# Nanobody mutations against a Hyphomicrobiales helix-turn-helix transcriptional regulator

Target sequence: MINGPQLRSARAWLNLSQDQVAEITGVAKRTIARIEAEATVPHERTLRDIQAALEALGVEFIVEGGVGTGIRIVKNPDR

Starting nanobody (VHH): QVQLVESGGGLVQAGGSLRLSCTASGYLLRGFTVAWYRQAPGKERELVAAIDTGGSTNYADSVKGRFTISRDNTKNTVSLQMDSLKPEDTAVYYCNAELKLNGTDDSINFWGQGTQVTVSS

Predicted complex (target, then binder):
Amino acid sequence: MINGPQLRSARAWLNLSQDQVAEITGVAKRTIARIEAEATVPHERTLRDIQAALEALGVEFIVEGGVGTGIRIVKNPDR
Amino acid sequence: QVQLVESGGGLVQAGGSLRLSCTASGYLLRGFTVAWYRQAPGKERELVAAIDTGGSTNYADSVKGRFTISRDNTKNTVSLQMDSLKPEDTAVYYCNAELKLNGTDDSINFWGQGTQVTVSS
């Protein structure tokens, strides 16, 4: 599952605000902010919804040994 | 990958109506400006209608008063109601979802595969 640093990195790379991530995922902005700050342990479903939306935007989340270690941009949406 | 799916196209007689729908999988359209474009054979793709995240709409002059774009966030859909159709409305209609990048003029765009609308005389 993705972690706070991965979420923050993906959002920054895509140049999106926390509000925009909240809008496209249906997750409350406060929850996005707390996940990025590692101030909460979110439900698995919440992390899946965030991951799915960011993957649709062209992000790959890198997991090694069950730990999120990075991101990669694998699709460049039409810019 | 892009998960925009258009539906509702087809053949209709002049003066008739069609309703196009666009939906996404994996993300919510409410975060996007959604637009319908059309392209007739031998012509450039043109904007038909757009609806932004706040619900404000914009229409091409050629369709004002006949077409209505609307958003239903509970169904994750954007629709284009097309009334009083004319033969010149014949085209492939494309759904576009645009996510404007924060603090920039750049955006990320997703496109559907298109749906054919044919208006016969």

The target is a helix-turn-helix transcriptional regulator from Hyphomicrobiales, possibly just one domain of the protein. The site combines a stretch around N15 to G26, a helical patch at A53, A56 and L57, and a loop near the C-terminus. Both chains are numbered sequentially, without an antibody numbering scheme.

In the starting nanobody, CDR1 lies against target E23 to T25 and reaches the helical patch. CDR3 meets target N15, L16, Q20, A56, L57, P77 and D78.

All structures and binding outcomes here are computed, not measured. Each variant is compared with its parent, the best design up to that point.

## N102->I and F110->L

Together, these CDR3 mutations are predicted to strengthen binding. I102 keeps the backbone hydrogen bond that N102 makes with target N15, and its side chain rests on target N15 and S17 instead of L16. F110 lies against target A56, L57 and P77, whereas the smaller L110 only grazes A56 and L57. Nanobody F32 gains contact with target L57.

The nonpolar side chains may fit better in this arrangement, but neither mutation can be credited separately. This variant becomes the parent.

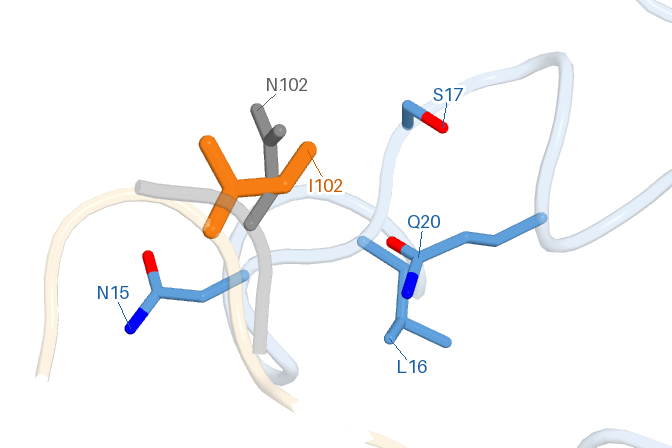
N102->I beside target N15, L16, S17 and Q20, with the old side chain gray, the new one orange and target residues blue. These views use one predicted model apiece and draw its polar contacts as dashes; some don't hold up in repeat predictions, and the text doesn't count them.

## L99->M and T104->A

This pair is predicted to weaken binding sharply, and the variant cannot be placed reliably on the target. In the parent, L99 sits against target L16 and L57, while T104 only brushes target N15. Its closer involvement makes position 99 the likelier cause: methionine is also hydrophobic, but its longer, unbranched chain may fit poorly. The parent is kept.

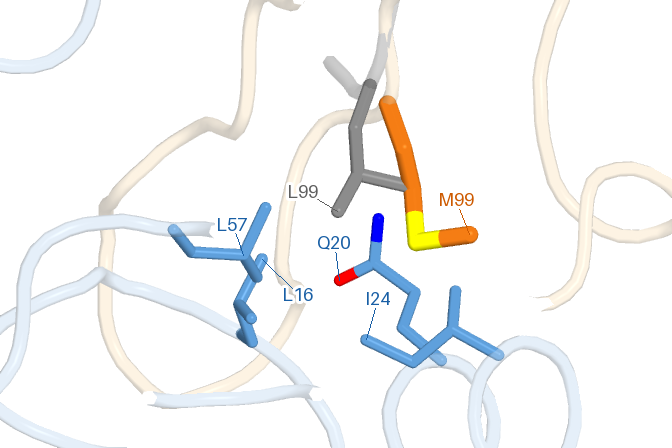
L99->M laid onto the parent's pose, with target L16, Q20, I24 and L57.

## I102->R and N109->D

The variant comes out far behind in the prediction, with no dependable binding mode. Arginine puts a long, charged chain where I102 rests on target N15 and S17. N109 now only lies against target D78, and aspartate would bring two negative charges together there. Either change could be responsible, and neither is kept.

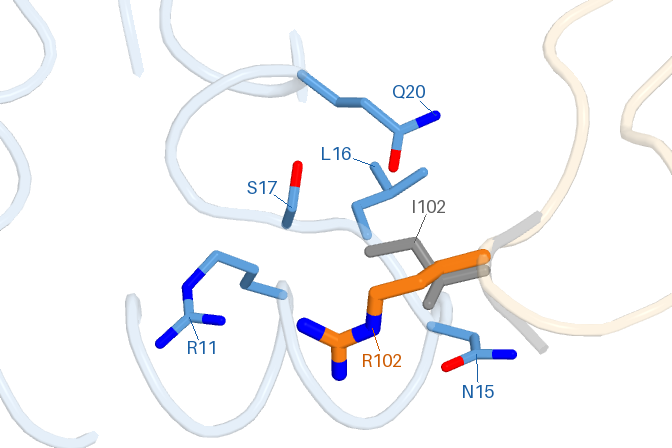
I102->R near target R11, N15, L16, S17 and Q20.

## L28->V and R30->K

Although chemically conservative, these CDR1 mutations are expected to hurt badly. No convincing complex emerges. The parent's L28 covers target I24 and T25 and forms a backbone hydrogen bond with I24. Its R30 makes both a salt bridge with target E23 and a hydrogen bond to that residue's backbone.

Valine has less reach than leucine, and lysine keeps the charge but lacks arginine's broad hydrogen-bonding group. Either loss could loosen the loop. The parent stays.

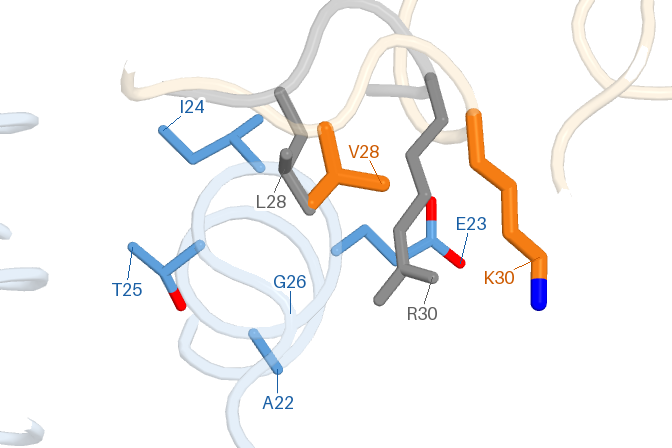
L28->V and R30->K beside target A22 to G26.

## L28->H

Histidine at position 28 is predicted to weaken binding. It preserves the backbone hydrogen bond with target I24, still lies on I24 and T25, and also reaches target G26. The contacts alone do not explain the loss, though a flat, polar ring may suit this surface less well than leucine. L28 is retained.

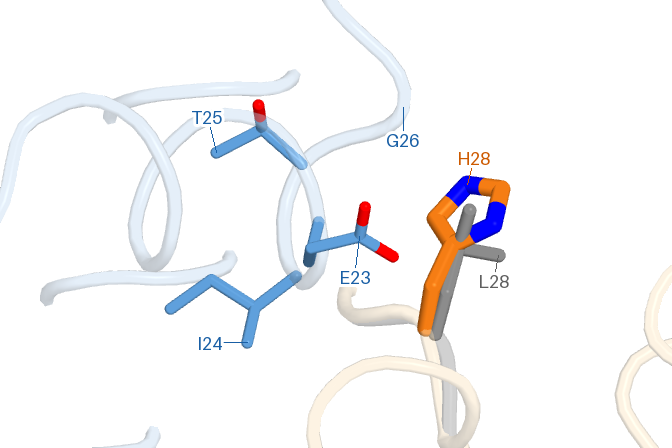
L28->H with target E23, I24, T25 and G26.

## G31->D

This CDR1 mutation is predicted to be very harmful, leaving the nanobody without a well-defined position on the target. The parent's G31 makes only glancing contact with target E23 and I24. Aspartate could be repelled by E23, but any side chain might crowd this spot or disturb a backbone shape that needs glycine. The mutation is dropped.

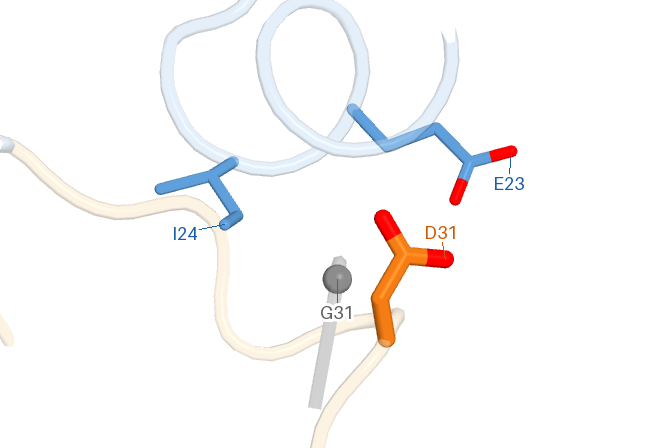
G31->D next to target E23 and I24.

## G31->W

Tryptophan at the same position also falls far behind in the prediction, again without a reliable complex. It is large and uncharged, so repulsion from target E23 cannot account for both results. Limited room beside target E23 and I24, or a need for glycine's flexibility, would fit both. G31 stays.

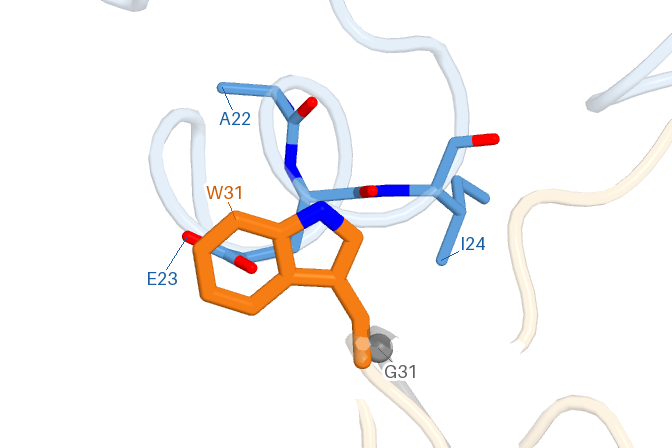
G31->W laid onto the parent's pose, with target A22, E23 and I24.

## L99->K and I102->L

A large loss of binding is predicted for this pair, and its placement is uncertain. Lysine brings a charge to the spot where L99 meets target L16 and L57, which is probably costly against such nonpolar partners. Leucine at 102 moves the side-chain branch and could alter the fit on target N15 and S17. The effects cannot be separated, and the parent is unchanged.

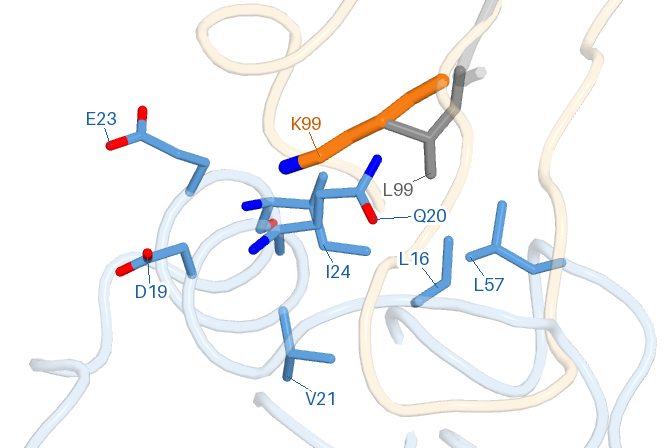
L99->K laid onto the parent's pose, with target residues including L16, Q20, I24 and L57.

## R30->F

Phenylalanine here is expected to hurt severely, and no trustworthy binding mode is found. Its ring can supply neither R30's salt bridge with target E23 nor its hydrogen bond to the E23 backbone. With only one residue changed, the result points to R30 as an important anchor, probably through those polar interactions. Arginine is kept.

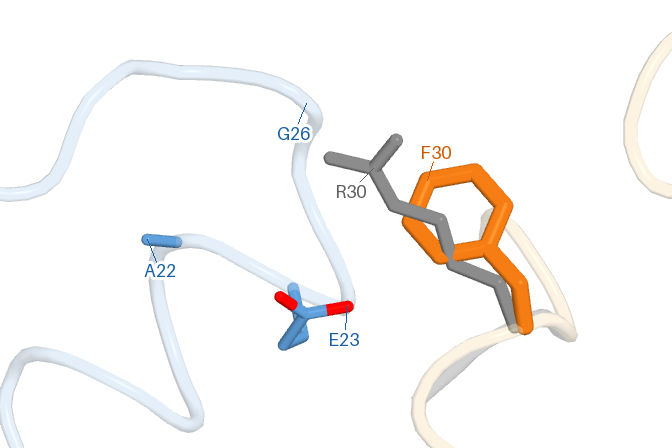
R30->F laid onto the parent's pose, with target A22, E23 and G26.

## D106->S

This CDR3 mutation is predicted to be harmless, leaving binding about the same. Neither aspartate nor serine makes lasting contact with the target, so the negative charge appears to matter little. With no clear gain, the parent keeps D106.

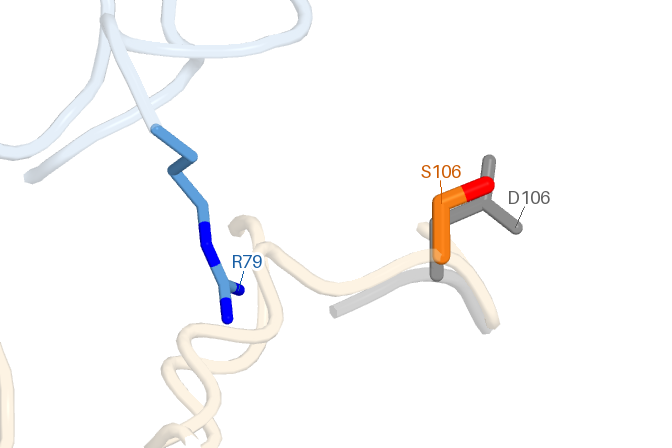
D106->S with target R79.

## F32->Y

Tyrosine at this CDR1 position is predicted to weaken binding greatly, and the complex is no longer modelled with confidence. The parent's F32 lies against target I24 and L57. Tyrosine adds only a hydroxyl, but that group takes up room and may lack a hydrogen-bond partner among these nonpolar side chains. It is not carried forward.

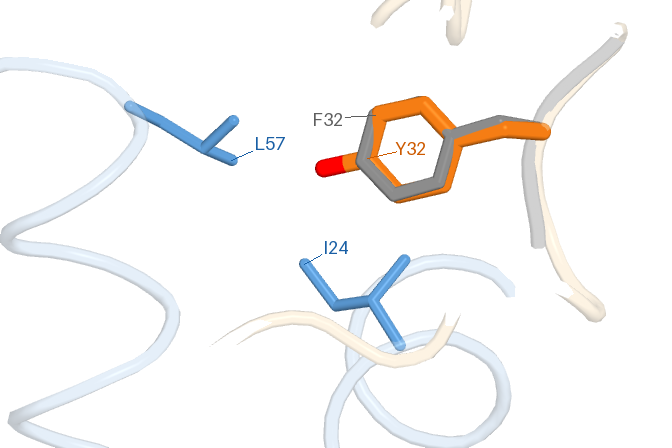
F32->Y laid onto the parent's pose, with target I24 and L57.

## L101->W and I102->S

These neighboring mutations come out far behind in the prediction, with no settled placement on the target. In the parent, L101 lightly touches target L14, N15 and L16. Tryptophan may be too bulky there, while serine offers much less surface than I102 for target N15 and S17. Either could upset the backbone hydrogen bond from position 102 to target N15. Both are discarded.

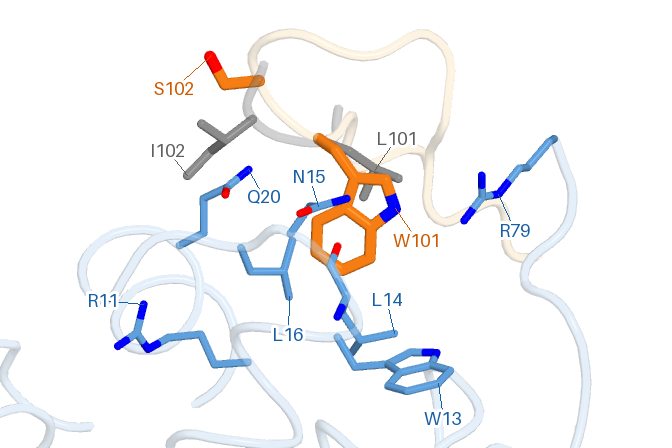
L101->W and I102->S laid onto the parent's pose, with target residues including W13, L14, N15 and L16.

## L99->I and T104->G

The two mutations together are expected to help. Where L99 meets target L16 and L57, I99 meets L16 and Q20. Glycine at 104 gives up threonine's faint contact with target N15, while nanobody I102 gains another hydrogen bond from its backbone to N15.

Isoleucine keeps position 99 branched and nonpolar, unlike methionine or lysine, and glycine may let CDR3 settle closer to the target. Their separate contributions are unknown. This variant becomes the parent.

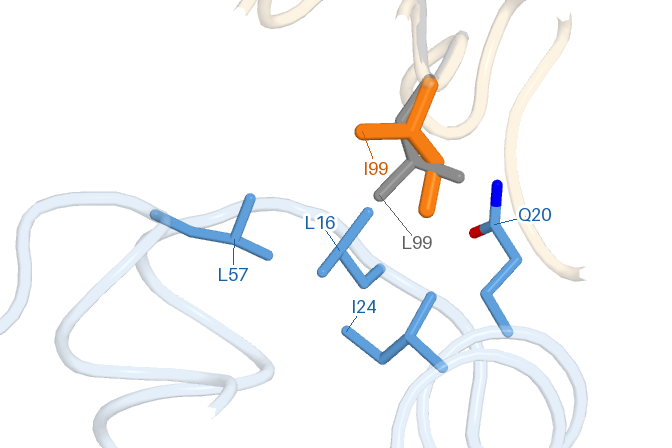
L99->I with target L16, Q20, I24 and L57.

## K100->H and L110->D

This combination is predicted to be very harmful. H100 keeps the hydrogen bond to target Q20, which comes from the nanobody backbone and so does not require lysine. D110 loses the contact that L110 makes with target L57, and nanobody I108 picks up contact with target L14.

Replacing a hydrophobic partner of L57 with a charged residue is the more evident problem, though histidine may contribute. The parent stays.

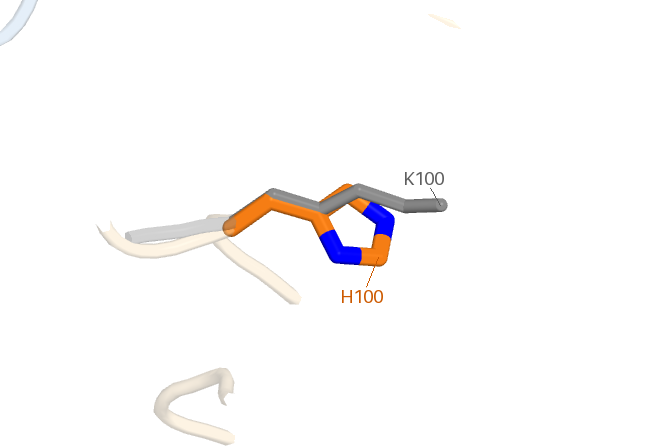
K100->H, with no target residue close enough to be drawn.

## F32->Y and D105->T

On the current parent, this pair comes out behind in the prediction. This time the complex can be modelled, and Y32 lies on target I24 and L57 just as F32 does. Position 105 stays clear of the target with either side chain.

The contacts show no obvious cause, but the earlier F32->Y result makes the hydroxyl a suspect. Tyrosine can evidently occupy the site, perhaps at a cost for burying a polar group. Neither mutation is kept.

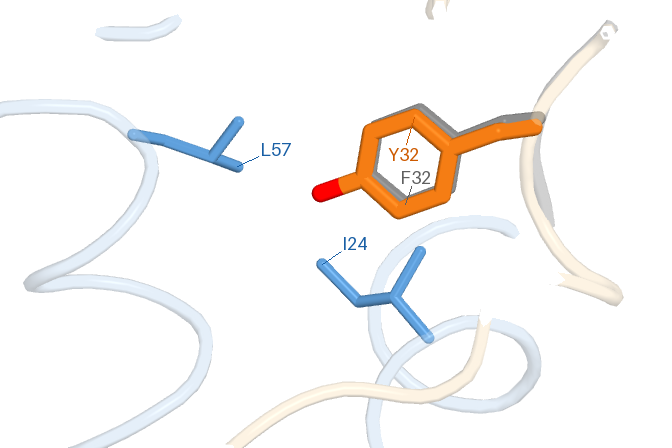
F32->Y against target I24 and L57.

## L101->R

Arginine at position 101 is predicted to strengthen binding. The parent's L101 rests on target N15, whereas R101 forms a hydrogen bond to the backbone of target L14. Nanobody I108 also gains contact with L14.

Arginine's long, flexible chain carries hydrogen-bond donors that leucine lacks, and a backbone carbonyl is a natural partner. The gain belongs to this single mutation, probably through the new bond and the accompanying packing. The variant becomes the parent.

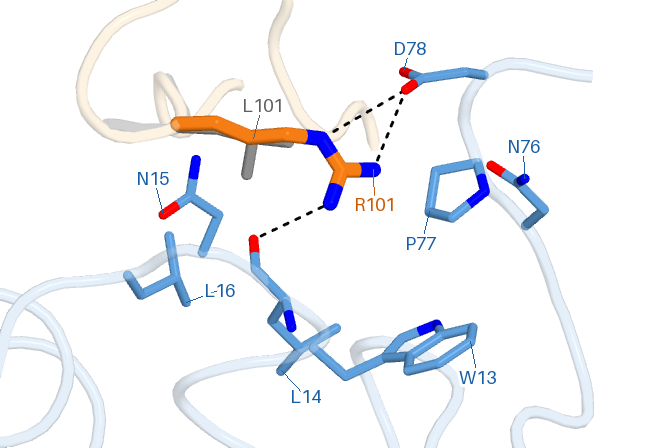
L101->R with target W13 to L16 and N76 to D78.

## Y27->R

This CDR1 mutation is expected to hurt a great deal. Y27 lies across target A53 and A56, but R27 leaves that patch and only skims target E23, I24 and T25. Nanobody G26 loses its backbone hydrogen bond with target A53. Nanobody L28 loses its bond with target I24 and its contact with T25.

Nanobody V2 gains a backbone hydrogen bond and packing with target A56, but these do not compensate. The tyrosine ring appears to hold CDR1 in register by covering the small alanine side chains. Y27 is retained.

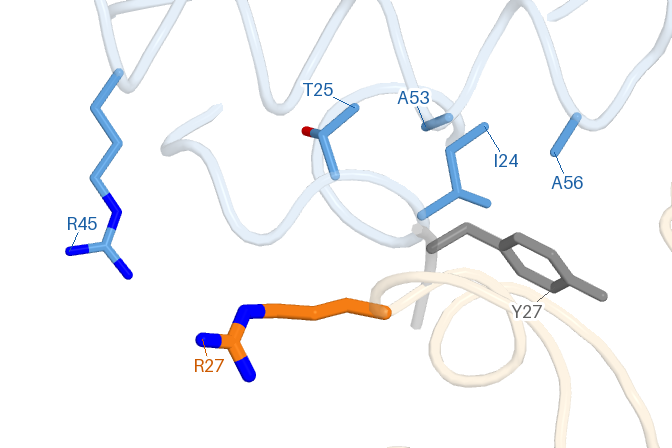
Y27->R with target I24, T25, R45, A53 and A56.

## R101->L and I102->N

Restoring both starting residues is predicted to weaken binding. L101 loses arginine's hydrogen bond to the target L14 backbone and only brushes L14, N15 and L16. N102 keeps the backbone hydrogen bonds with target N15, but rests on N15 alone, whereas I102 also covers L16 and S17. Nanobody I108 gains contact with target L57.

Undoing L101->R could explain the loss by itself, so this variant does not establish the separate value of I102. The parent stays.

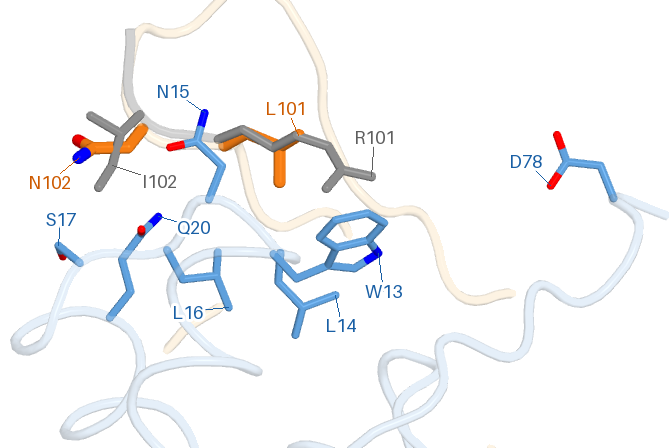
R101->L and I102->N with target residues including L14, N15, L16 and S17.

## L28->V and R30->N

The variant comes out far behind in the prediction. V28 keeps its backbone hydrogen bond and packing with target I24 but no longer reaches T25. N30 makes no lasting target contact, losing both the salt bridge and the hydrogen bond with target E23.

Both replacements are shorter than the originals, and asparagine is also uncharged. The result agrees with the earlier losses at these positions without showing which matters more. Neither mutation is kept.

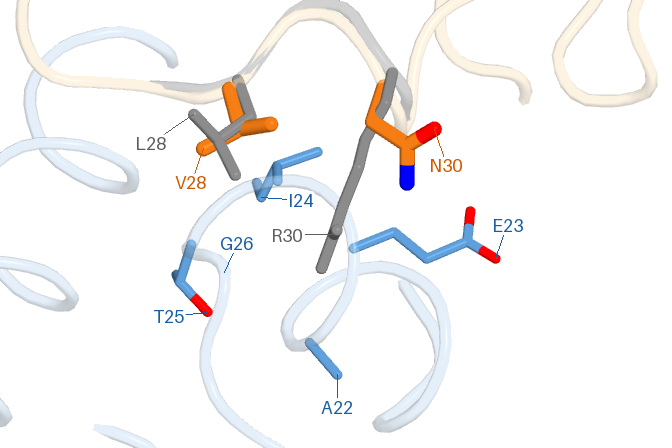
L28->V and R30->N beside target A22 to G26.

## Final design

The best design is the L101->R variant, which carries L99->I, L101->R, I102 in place of N102, T104->G and F110->L. All these mutations lie in CDR3. It is predicted to bind far more strongly than the starting nanobody, and its interface is modelled with confidence.

Final sequence: QVQLVESGGGLVQAGGSLRLSCTASGYLLRGFTVAWYRQAPGKERELVAAIDTGGSTNYADSVKGRFTISRDNTKNTVSLQMDSLKPEDTAVYYCNAEIKRIGGDDSINLWGQGTQVTVSS

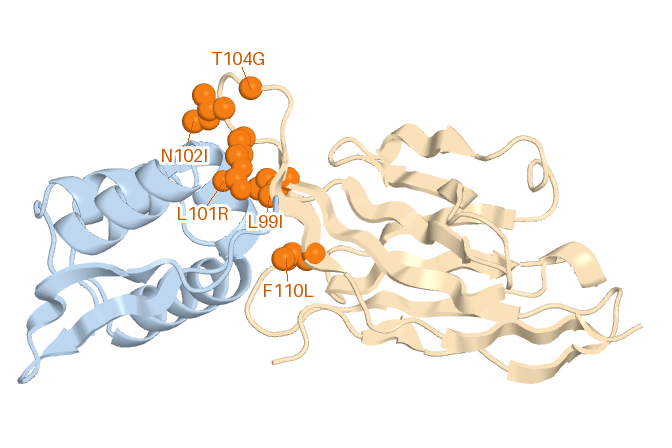
The whole final complex, with the target pale blue, the nanobody pale orange and side chains that differ from the start shown as orange spheres.

## What the predictions favor against this target

In CDR1, the predictions favor the starting residues. Nanobody Y27 supplies an aromatic face for target A53 and A56, L28 a nonpolar chain long enough for target I24 and T25, and F32 a nonpolar ring for target I24 and L57. R30 provides the charge and hydrogen bonding suited to target E23. Position 31 is best left as glycine, and the backbone bonds from nanobody G26 and L28 should be preserved.

In CDR3, the predictions favor backbone hydrogen bonds from position 100 to target Q20 and from 102 to target N15, with arginine at 101 reaching the target L14 backbone. Branched nonpolar residues surround these bonds: I99 on target L16 and Q20, I102 on target N15 to S17, I108 on target L14 and L16, and L110 on target L57. Support for I99, I102, G104 and L110 comes only from paired mutations, and position 108 is untested. Position 106 tolerates serine.

The predictions argue against arginine at 27, histidine at 28, aspartate or tryptophan at 31, tyrosine at 32 and the loss of R30. Paired mutations also suggest avoiding charges at 99 and 110, where the nanobody meets the target's leucines.